User: The target is the bacterial LexA repressor: MGYYDSVYSEELPHRAISLYMYLKERTDKKGQCFPAMSTIAEELNLSRRTIQRAVADLEKAGFIKTEQRFRRKGGKSSLLYTILK

The starting design is an antibody Fv: VH: EVQLQESGPSLVKPSQTLSLTCSVTGDSRRKLIWSWIRKFPGNKLEYMGYIFFLGQRHYHPSLKSRISITRDTSKNQYYLQLNSVTTEDTATYYCASDLRNVWGAGTTVTVSS VL: DIVLTQSPATLSVTPGDSVSLSCRASQSIDDDLHWYQQKSHESPRLLIKYADQLESGIPSRFSGSGSGTDFTLSINSVETEDFGMYFCQQSKKNTSTFGGGTKLEIK

Folding the sequences together gives this model.
Amino acid sequence: MGYYDSVYSEELPHRAISLYMYLKERTDKKGQCFPAMSTIAEELNLSRRTIQRAVADLEKAGFIKTEQRFRRKGGKSSLLYTILK
Amino acid sequence: EVQLQESGPSLVKPSQTLSLTCSVTGDSRRKLIWSWIRKFPGNKLEYMGYIFFLGQRHYHPSLKSRISITRDTSKNQYYLQLNSVTTEDTATYYCASDLRNVWGAGTTVTVSS
Amino acid sequence: DIVLTQSPATLSVTPGDSVSLSCRASQSIDDDLHWYQQKSHESPRLLIKYADQLESGIPSRFSGSGSGTDFTLSINSVETEDFGMYFCQQSKKNTSTFGGGTKLEIK
């Protein structure tokens, strides 16, 4: 209730709200998920540029944090998203 | 793949409550935001508000005191309620999904005594 | 509210002409600007999302440009089915708004 009011009171762009809800639908018990950028782009029908801007919007507003994940051999994998609010 | 259809009364008296239904058919699993938009005489569009698939809502501030957007997920329907209407609420009302470019056909509502 | 001012209000052209429609925002909205077409007795149709991203199924004669406050919808070689109303919409703020529209009509 109040937490959802907080999201809307931040005057976030619709791209950011859409991404937030996408991520929240996919989080585990720790509030974490790691969908690939290509998967997010396909499922939301948005460009990578728009999704990257939405990630930045959410991070700046404190709704998520991201962490770069690495494969066992050190190569980069998809980001780990953590829902903070 | 997703189709939307608005339904409800075409004539409502001033001071009454306008109630409209958006019926959704097809695969809506990827749709996250369900919006209501209206077009006034003179071709002016107003974004009235929306509801997220998890139930969160946002309303245009000018309507916040008299608008309600709700849903029934078991029926795949979304509802608009607008209280205390006046003739200035005469418009064609549309429901739409997020930016996936799906709009209903629209329903024209006249507010008149 | 963010005000979107569309100009001109009416644009009269002959099929085959190339045209540009303007949308100006009262404050920066980054690239969160979308273009819709609405023909008589039809629902709006999304043409361009996020300033310059052509929606699937929309003819390539439509294109969008701009960022910040000044945005343009361009139609290269207008066809007879293109006449109608064109609206811009911003989604930068949670309270989204539409422009007043431009009527594209046959000369």

Advisor: Every structure and binding effect here is computed, a judgment from how a prediction model rates the interface rather than a measurement.

User: With each chain numbered sequentially, H: and L: mark the binder's heavy and light chains, and unprefixed residues are the target's. The first step changes H: phenylalanine 53 to tryptophan and L: aspartate 30 to asparagine. H:Phe53 rests against Glu25, and L:Asp30 forms a salt bridge with Arg15. Which way, if any, does predicted binding move?

Advisor: It stays about level, so the start remains the working design. H:Trp53 reaches Met21 and hydrogen-bonds to Glu25, while L:Asn30 only grazes Arg15. The gain and loss may cancel.

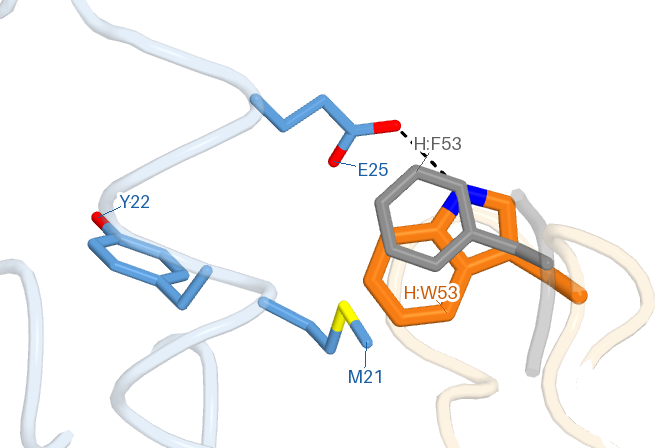
H: phenylalanine 53 to tryptophan near Met21 and Glu25, with the old side chain gray, the new one orange and target residues blue. Here and below, any dashes link polar atoms that lie close in one sampled model; some don't hold up in repeat predictions, and the text doesn't count them.

User: What's the verdict on H: phenylalanine 52 to tryptophan with L: tyrosine 50 to isoleucine? H:Phe52 sits against Tyr8, Ile17 and Met21. L:Tyr50 lies along Arg15, Leu46 and Thr50, with a backbone hydrogen bond involving Arg49.

Advisor: Unfavorable: predicted binding is far weaker, and both are dropped. No reliable structure emerges, but tryptophan may crowd its hydrophobic patch, or isoleucine may fail to replace the broad ring.

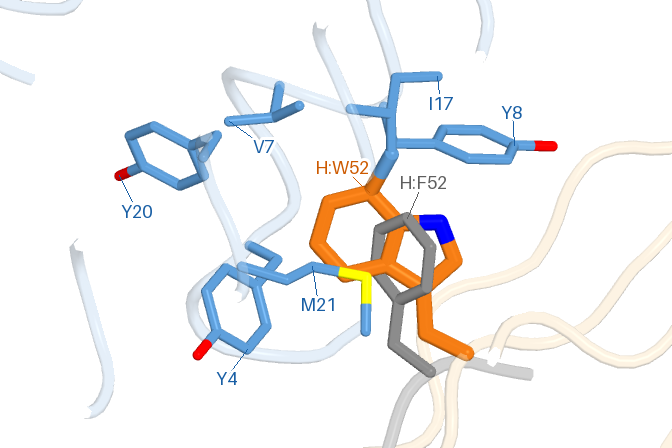
H: phenylalanine 52 to tryptophan beside Tyr8, Ile17 and Met21.

User: Now H: leucine 32 to lysine, where the leucine touches Leu44, and L: tyrosine 50 to phenylalanine. Gain, loss or wash?

Advisor: A predicted wash, so neither is kept. H:Lys32 pairs with Glu25. L:Phe50 loses the hydrogen bond but still covers Arg15, Leu46 and Thr50, suggesting that the ring matters more than the hydroxyl.

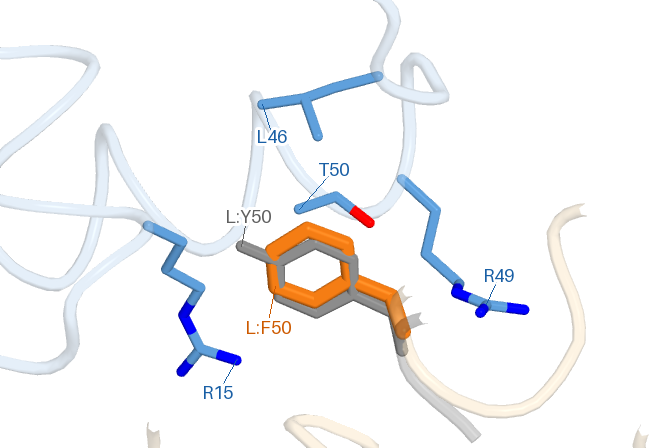
L: tyrosine 50 to phenylalanine among Arg15, Leu46, Arg49 and Thr50.

User: Do H: arginine 57 to isoleucine and L: glutamate 55 to proline tighten or loosen the modelled complex? The old residues just brush Tyr8 and Asn45, respectively.

Advisor: Neither, and the working design stands. The replacements make no lasting target contact, and there was probably little to lose.

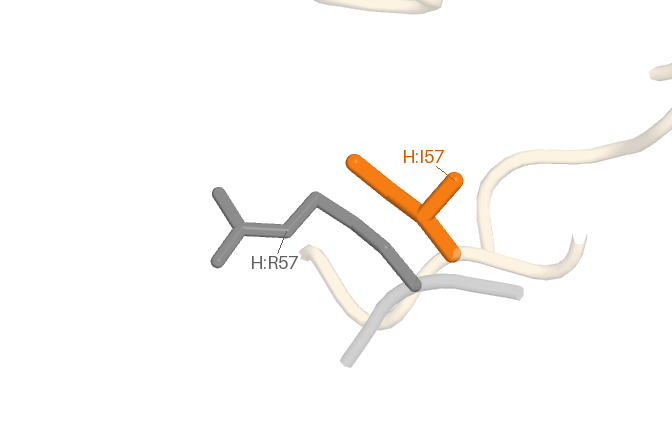
H: arginine 57 to isoleucine, with no target residue near enough to draw.

User: Take L: glutamate 55 to lysine with L: asparagine 94 to aspartate. L:Asn94 makes backbone hydrogen bonds with Leu12 and His14. What happens to affinity?

Advisor: Predicted affinity falls, and both are discarded. The complex is too uncertain to read. Since proline was tolerated at L:55, losing the glutamate seems an unlikely cause; the added positive charge, or a new acid near Glu10 and Glu11, could be responsible.

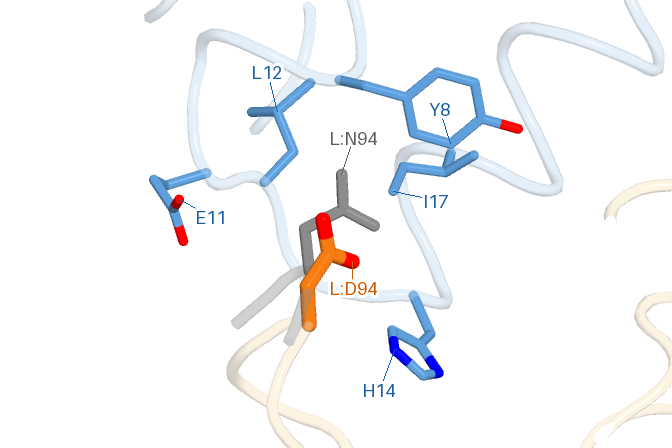
L: asparagine 94 to aspartate near Glu11, Leu12 and His14.

User: L:Gln53 hydrogen-bonds to Ser47 and Thr50, and L:Ser91 nestles against His14, bonded backbone to backbone. Where do L: glutamine 53 to tyrosine and L: serine 91 to glutamine send binding?

Advisor: Downward in the prediction, so neither stays. The model cannot place the binder with confidence. Tyrosine may disrupt the glutamine's hydrogen bonds, and a longer side chain at L:91 may push His14 away.

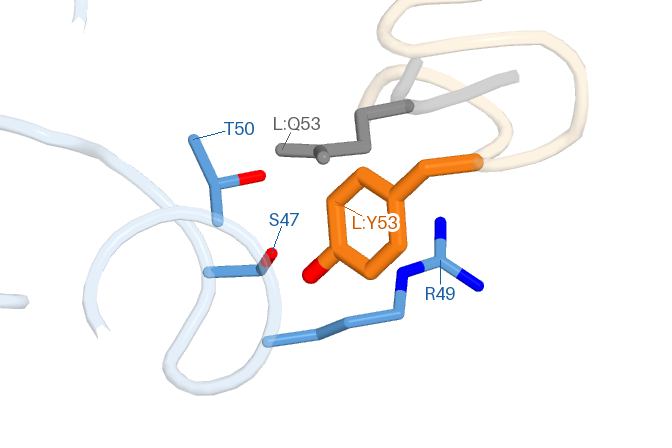
L: glutamine 53 to tyrosine near Ser47, Arg49 and Thr50.

User: And the verdict on L: glutamine 53 to isoleucine with L: lysine 92 to alanine? The lysine sits near the like-charged Arg15.

Advisor: Unfavorable: weaker predicted binding and no dependable structure, so the pair is dropped. Removing a repulsion should help, which casts suspicion on isoleucine, whose side chain cannot hydrogen-bond to Ser47 or Thr50.

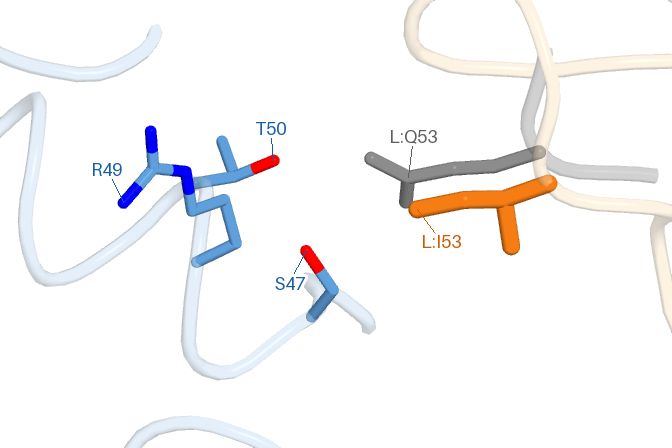
L: glutamine 53 to isoleucine near Ser47, Arg49 and Thr50.

User: L:Asp32 lies against Arg15 in a salt bridge, and L:Ser96 skims His14. Are L: aspartate 32 to isoleucine and L: serine 96 to glycine a gain, loss or wash?

Advisor: A large predicted loss, and neither is carried forward. With the pose unresolved, the reasons are guesses: a branched hydrocarbon may suit Arg15's charged surroundings poorly, and glycine may slacken its loop.

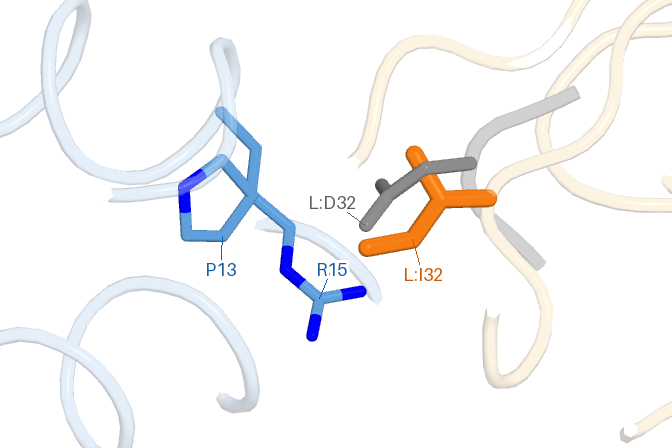
L: aspartate 32 to isoleucine beside Pro13 and Arg15.

User: At those same contacts with Arg15 and His14, do L: aspartate 32 to tyrosine and L: serine 91 to tyrosine tighten or loosen the complex?

Advisor: They loosen the modelled complex greatly and are set aside. No trustworthy arrangement appears. Bulky rings probably overfill a space that small polar residues fit.

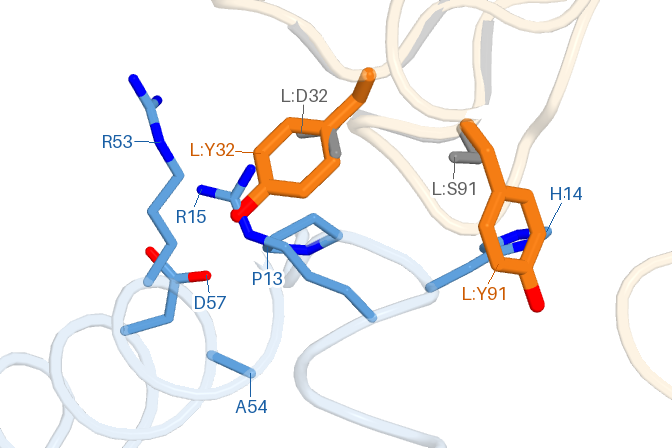
L: aspartate 32 to tyrosine and L: serine 91 to tyrosine, overlaid on the working design's pose near Pro13, His14 and Arg15.

User: What do H: leucine 54 to glutamate and L: aspartate 32 to asparagine do to affinity? The leucine lightly touches Met21, and the aspartate pairs with Arg15.

Advisor: They raise predicted affinity, and both enter the working design. H:Glu54 has no stable target contact, and L:Asn32 only brushes Pro13 and Arg15. Even L:Asp30 loses its bridge to Arg15, so the contacts don't explain the gain. They do suggest L:32 can do without its charge while staying small and polar.

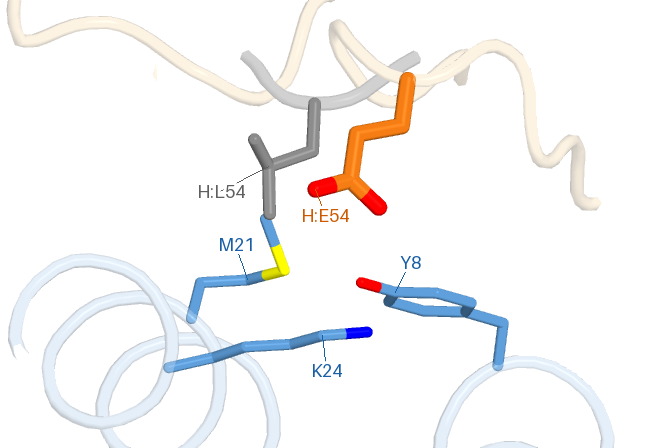
H: leucine 54 to glutamate near Tyr8, Met21 and Lys24.

User: Next come H: isoleucine 33 to leucine and L: glutamine 53 to glutamate. The isoleucine makes no consistent target contact, and the glutamine still bonds to Ser47 and Thr50. Which way does binding go?

Advisor: Upward in the model, and both are kept. H:Leu33 just reaches His14 and Ser18. L:Glu53 preserves the hydrogen bonds and settles against Arg49 in a salt bridge. Unlike tyrosine or isoleucine, it retains glutamine's shape while complementing the target's charge, a plausible reason, though the changes aren't separated.

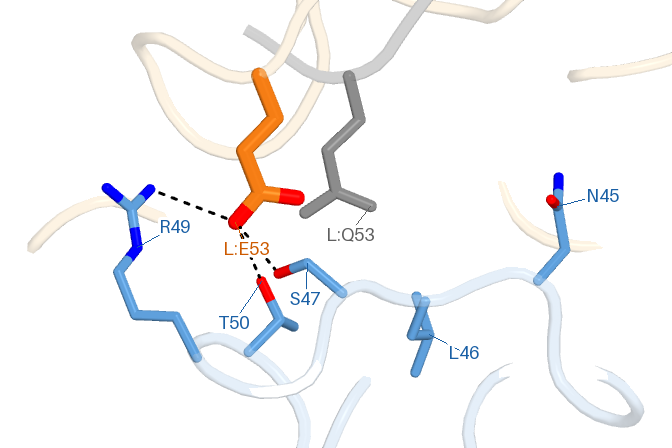
L: glutamine 53 to glutamate beside Ser47, Arg49 and Thr50.

User: What's the verdict on H: leucine 33 to phenylalanine with H: phenylalanine 52 to isoleucine? H:Leu33 grazes His14 and Ser18, while H:Phe52 now touches Tyr8 and Met21.

Advisor: Favorable: stronger predicted binding, so both join the working design. H:Phe33 presses against His14 and Ile17, H:Ile52 retains Tyr8 and Met21, and H:Leu32 picks up Met21. Shifting the ring to H:33 probably fills this patch better.

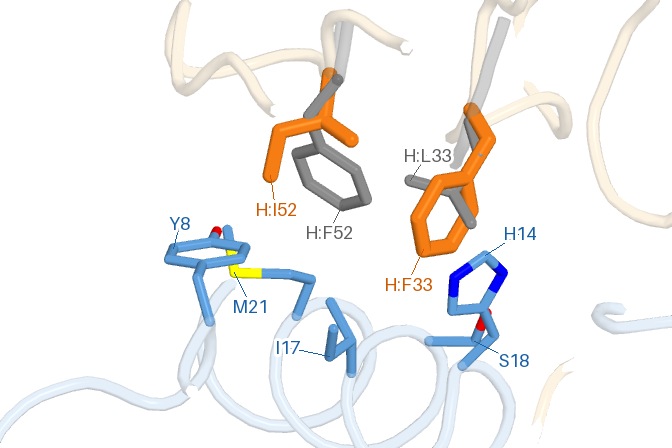
H: leucine 33 to phenylalanine and H: phenylalanine 52 to isoleucine, facing Tyr8, His14, Ile17 and Met21.

User: Try H: isoleucine 52 to threonine and H: glutamate 54 to leucine. Both old residues now contact Met21, and the isoleucine also meets Tyr8. Gain, loss or wash?

Advisor: A wash by prediction, so neither is adopted. H:Thr52 loses Tyr8, but both replacements hold Met21, and H:Phe53 gains Glu25. That patch seems to accept either pair.

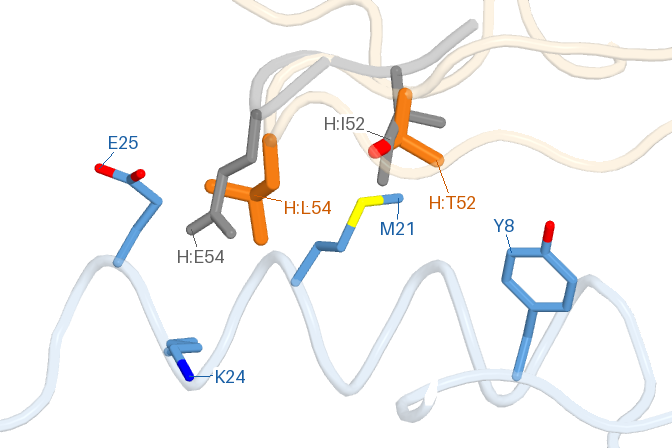
H: isoleucine 52 to threonine and H: glutamate 54 to leucine near Tyr8 and Met21.

User: Suppose H: isoleucine 52 to threonine comes instead with L: asparagine 94 to serine. L:Asn94 now bonds to Tyr8's backbone, touches Glu10 and has a backbone hydrogen bond involving His14. Tighter or looser?

Advisor: Neither; the modelled complex holds about equally well, and the working design stays. Both positions let go of Tyr8, but H:Thr52 keeps Met21 and L:Ser94 keeps Glu10 and His14. A new hydrogen bond from H:Asp98 to Ser18 may compensate.

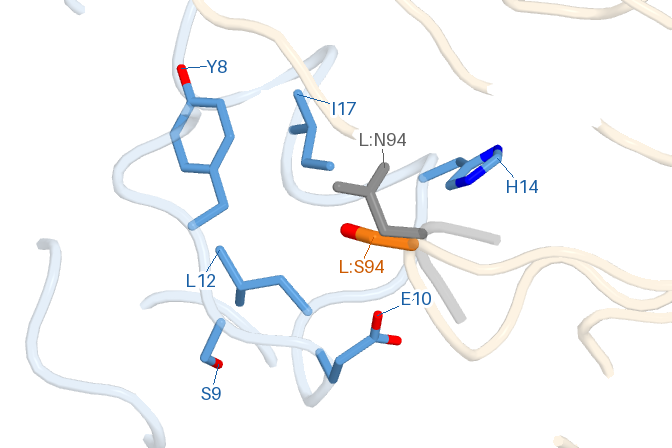
L: asparagine 94 to serine near Tyr8, Glu10 and His14.

User: How do H: phenylalanine 33 to tyrosine and L: asparagine 32 to lysine affect affinity? The ring lies against His14 and Ile17, and the asparagine skims Pro13 and Arg15.

Advisor: They lower predicted affinity sharply and are dropped. No credible pose results. Lysine would bring positive charge toward Arg15, and tyrosine might bury a hydroxyl near Ile17; either could be the cause.

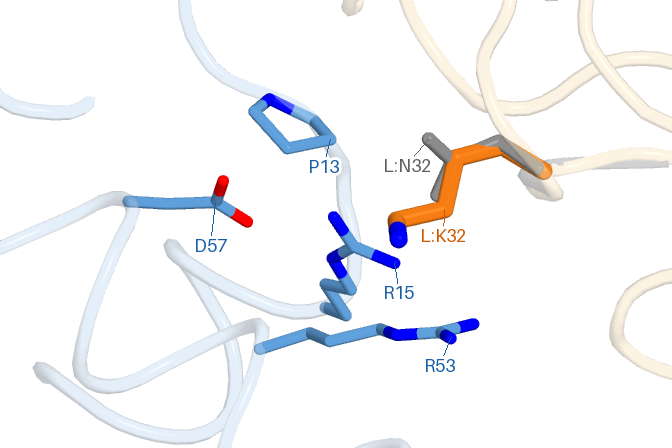
L: asparagine 32 to lysine, overlaid on the working design's pose near Arg15, Arg53 and Asp57.

User: H:Arg100 and L:Ser96 each make only glancing contact with His14. In what direction, if any, do H: arginine 100 to alanine and L: serine 96 to tyrosine move binding?

Advisor: Upward, as predicted, and both are kept. H:Ala100 sits clear of the target, while L:Tyr96 leans on His14. The binder shifts: H:Ile52 and L:Asn94 leave Tyr8, and H:Arg57 meets Tyr3 and forms backbone hydrogen bonds with Tyr4 and Ser6. Better enclosure of His14 and this new backbone pairing may both contribute.

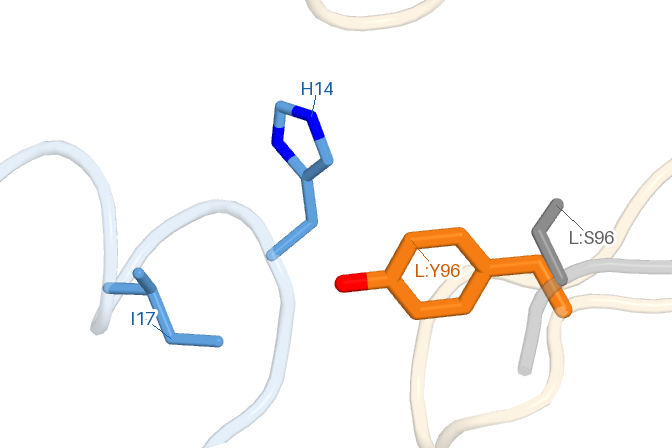
L: serine 96 to tyrosine beside His14 and Ile17.

User: Which design is best overall, and what does this target want?

Advisor: The current working design is best, with a confidently modelled interface and far stronger predicted binding than the start: VH: EVQLQESGPSLVKPSQTLSLTCSVTGDSRRKLFWSWIRKFPGNKLEYMGYIIFEGQRHYHPSLKSRISITRDTSKNQYYLQLNSVTTEDTATYYCASDLANVWGAGTTVTVSS VL: DIVLTQSPATLSVTPGDSVSLSCRASQSIDDNLHWYQQKSHESPRLLIKYADELESGIPSRFSGSGSGTDFTLSINSVETEDFGMYFCQQSKKNTYTFGGGTKLEIK

It carries H:Phe33, H:Ile52, H:Glu54, H:Ala100, L:Asn32, L:Glu53 and L:Tyr96.

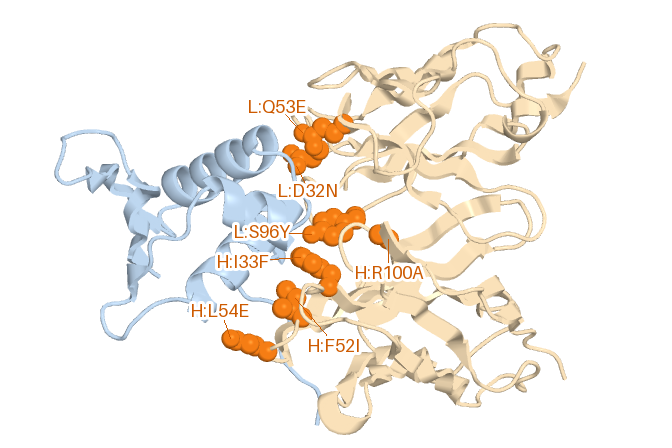
The final complex, with the target pale blue, the binder pale orange and side chains that differ from the start as orange spheres.

The predictions favor acids facing the target's arginines: L:Asp31 for Arg15, Arg49 and Arg53, and L:Asp52 and L:Glu53 for Arg49, with the glutamate also bonding to Ser47 and Thr50. They favor an aromatic ring at L:50, rings at H:33 and L:96 around His14, and small polar residues at L:32 and L:91. H:Leu32 covers Ser18 and Met21, while H:Arg57's backbone pairs with the target's N-terminal stretch.

They disfavor bulk or positive charge at L:32, larger residues at L:91, and tyrosine or isoleucine at L:53. Tryptophan at H:52, tyrosine at H:33, isoleucine at L:50, aspartate at L:94 and glycine at L:96 are also suspect. Because every change came with a partner, each of these preferences is an inference.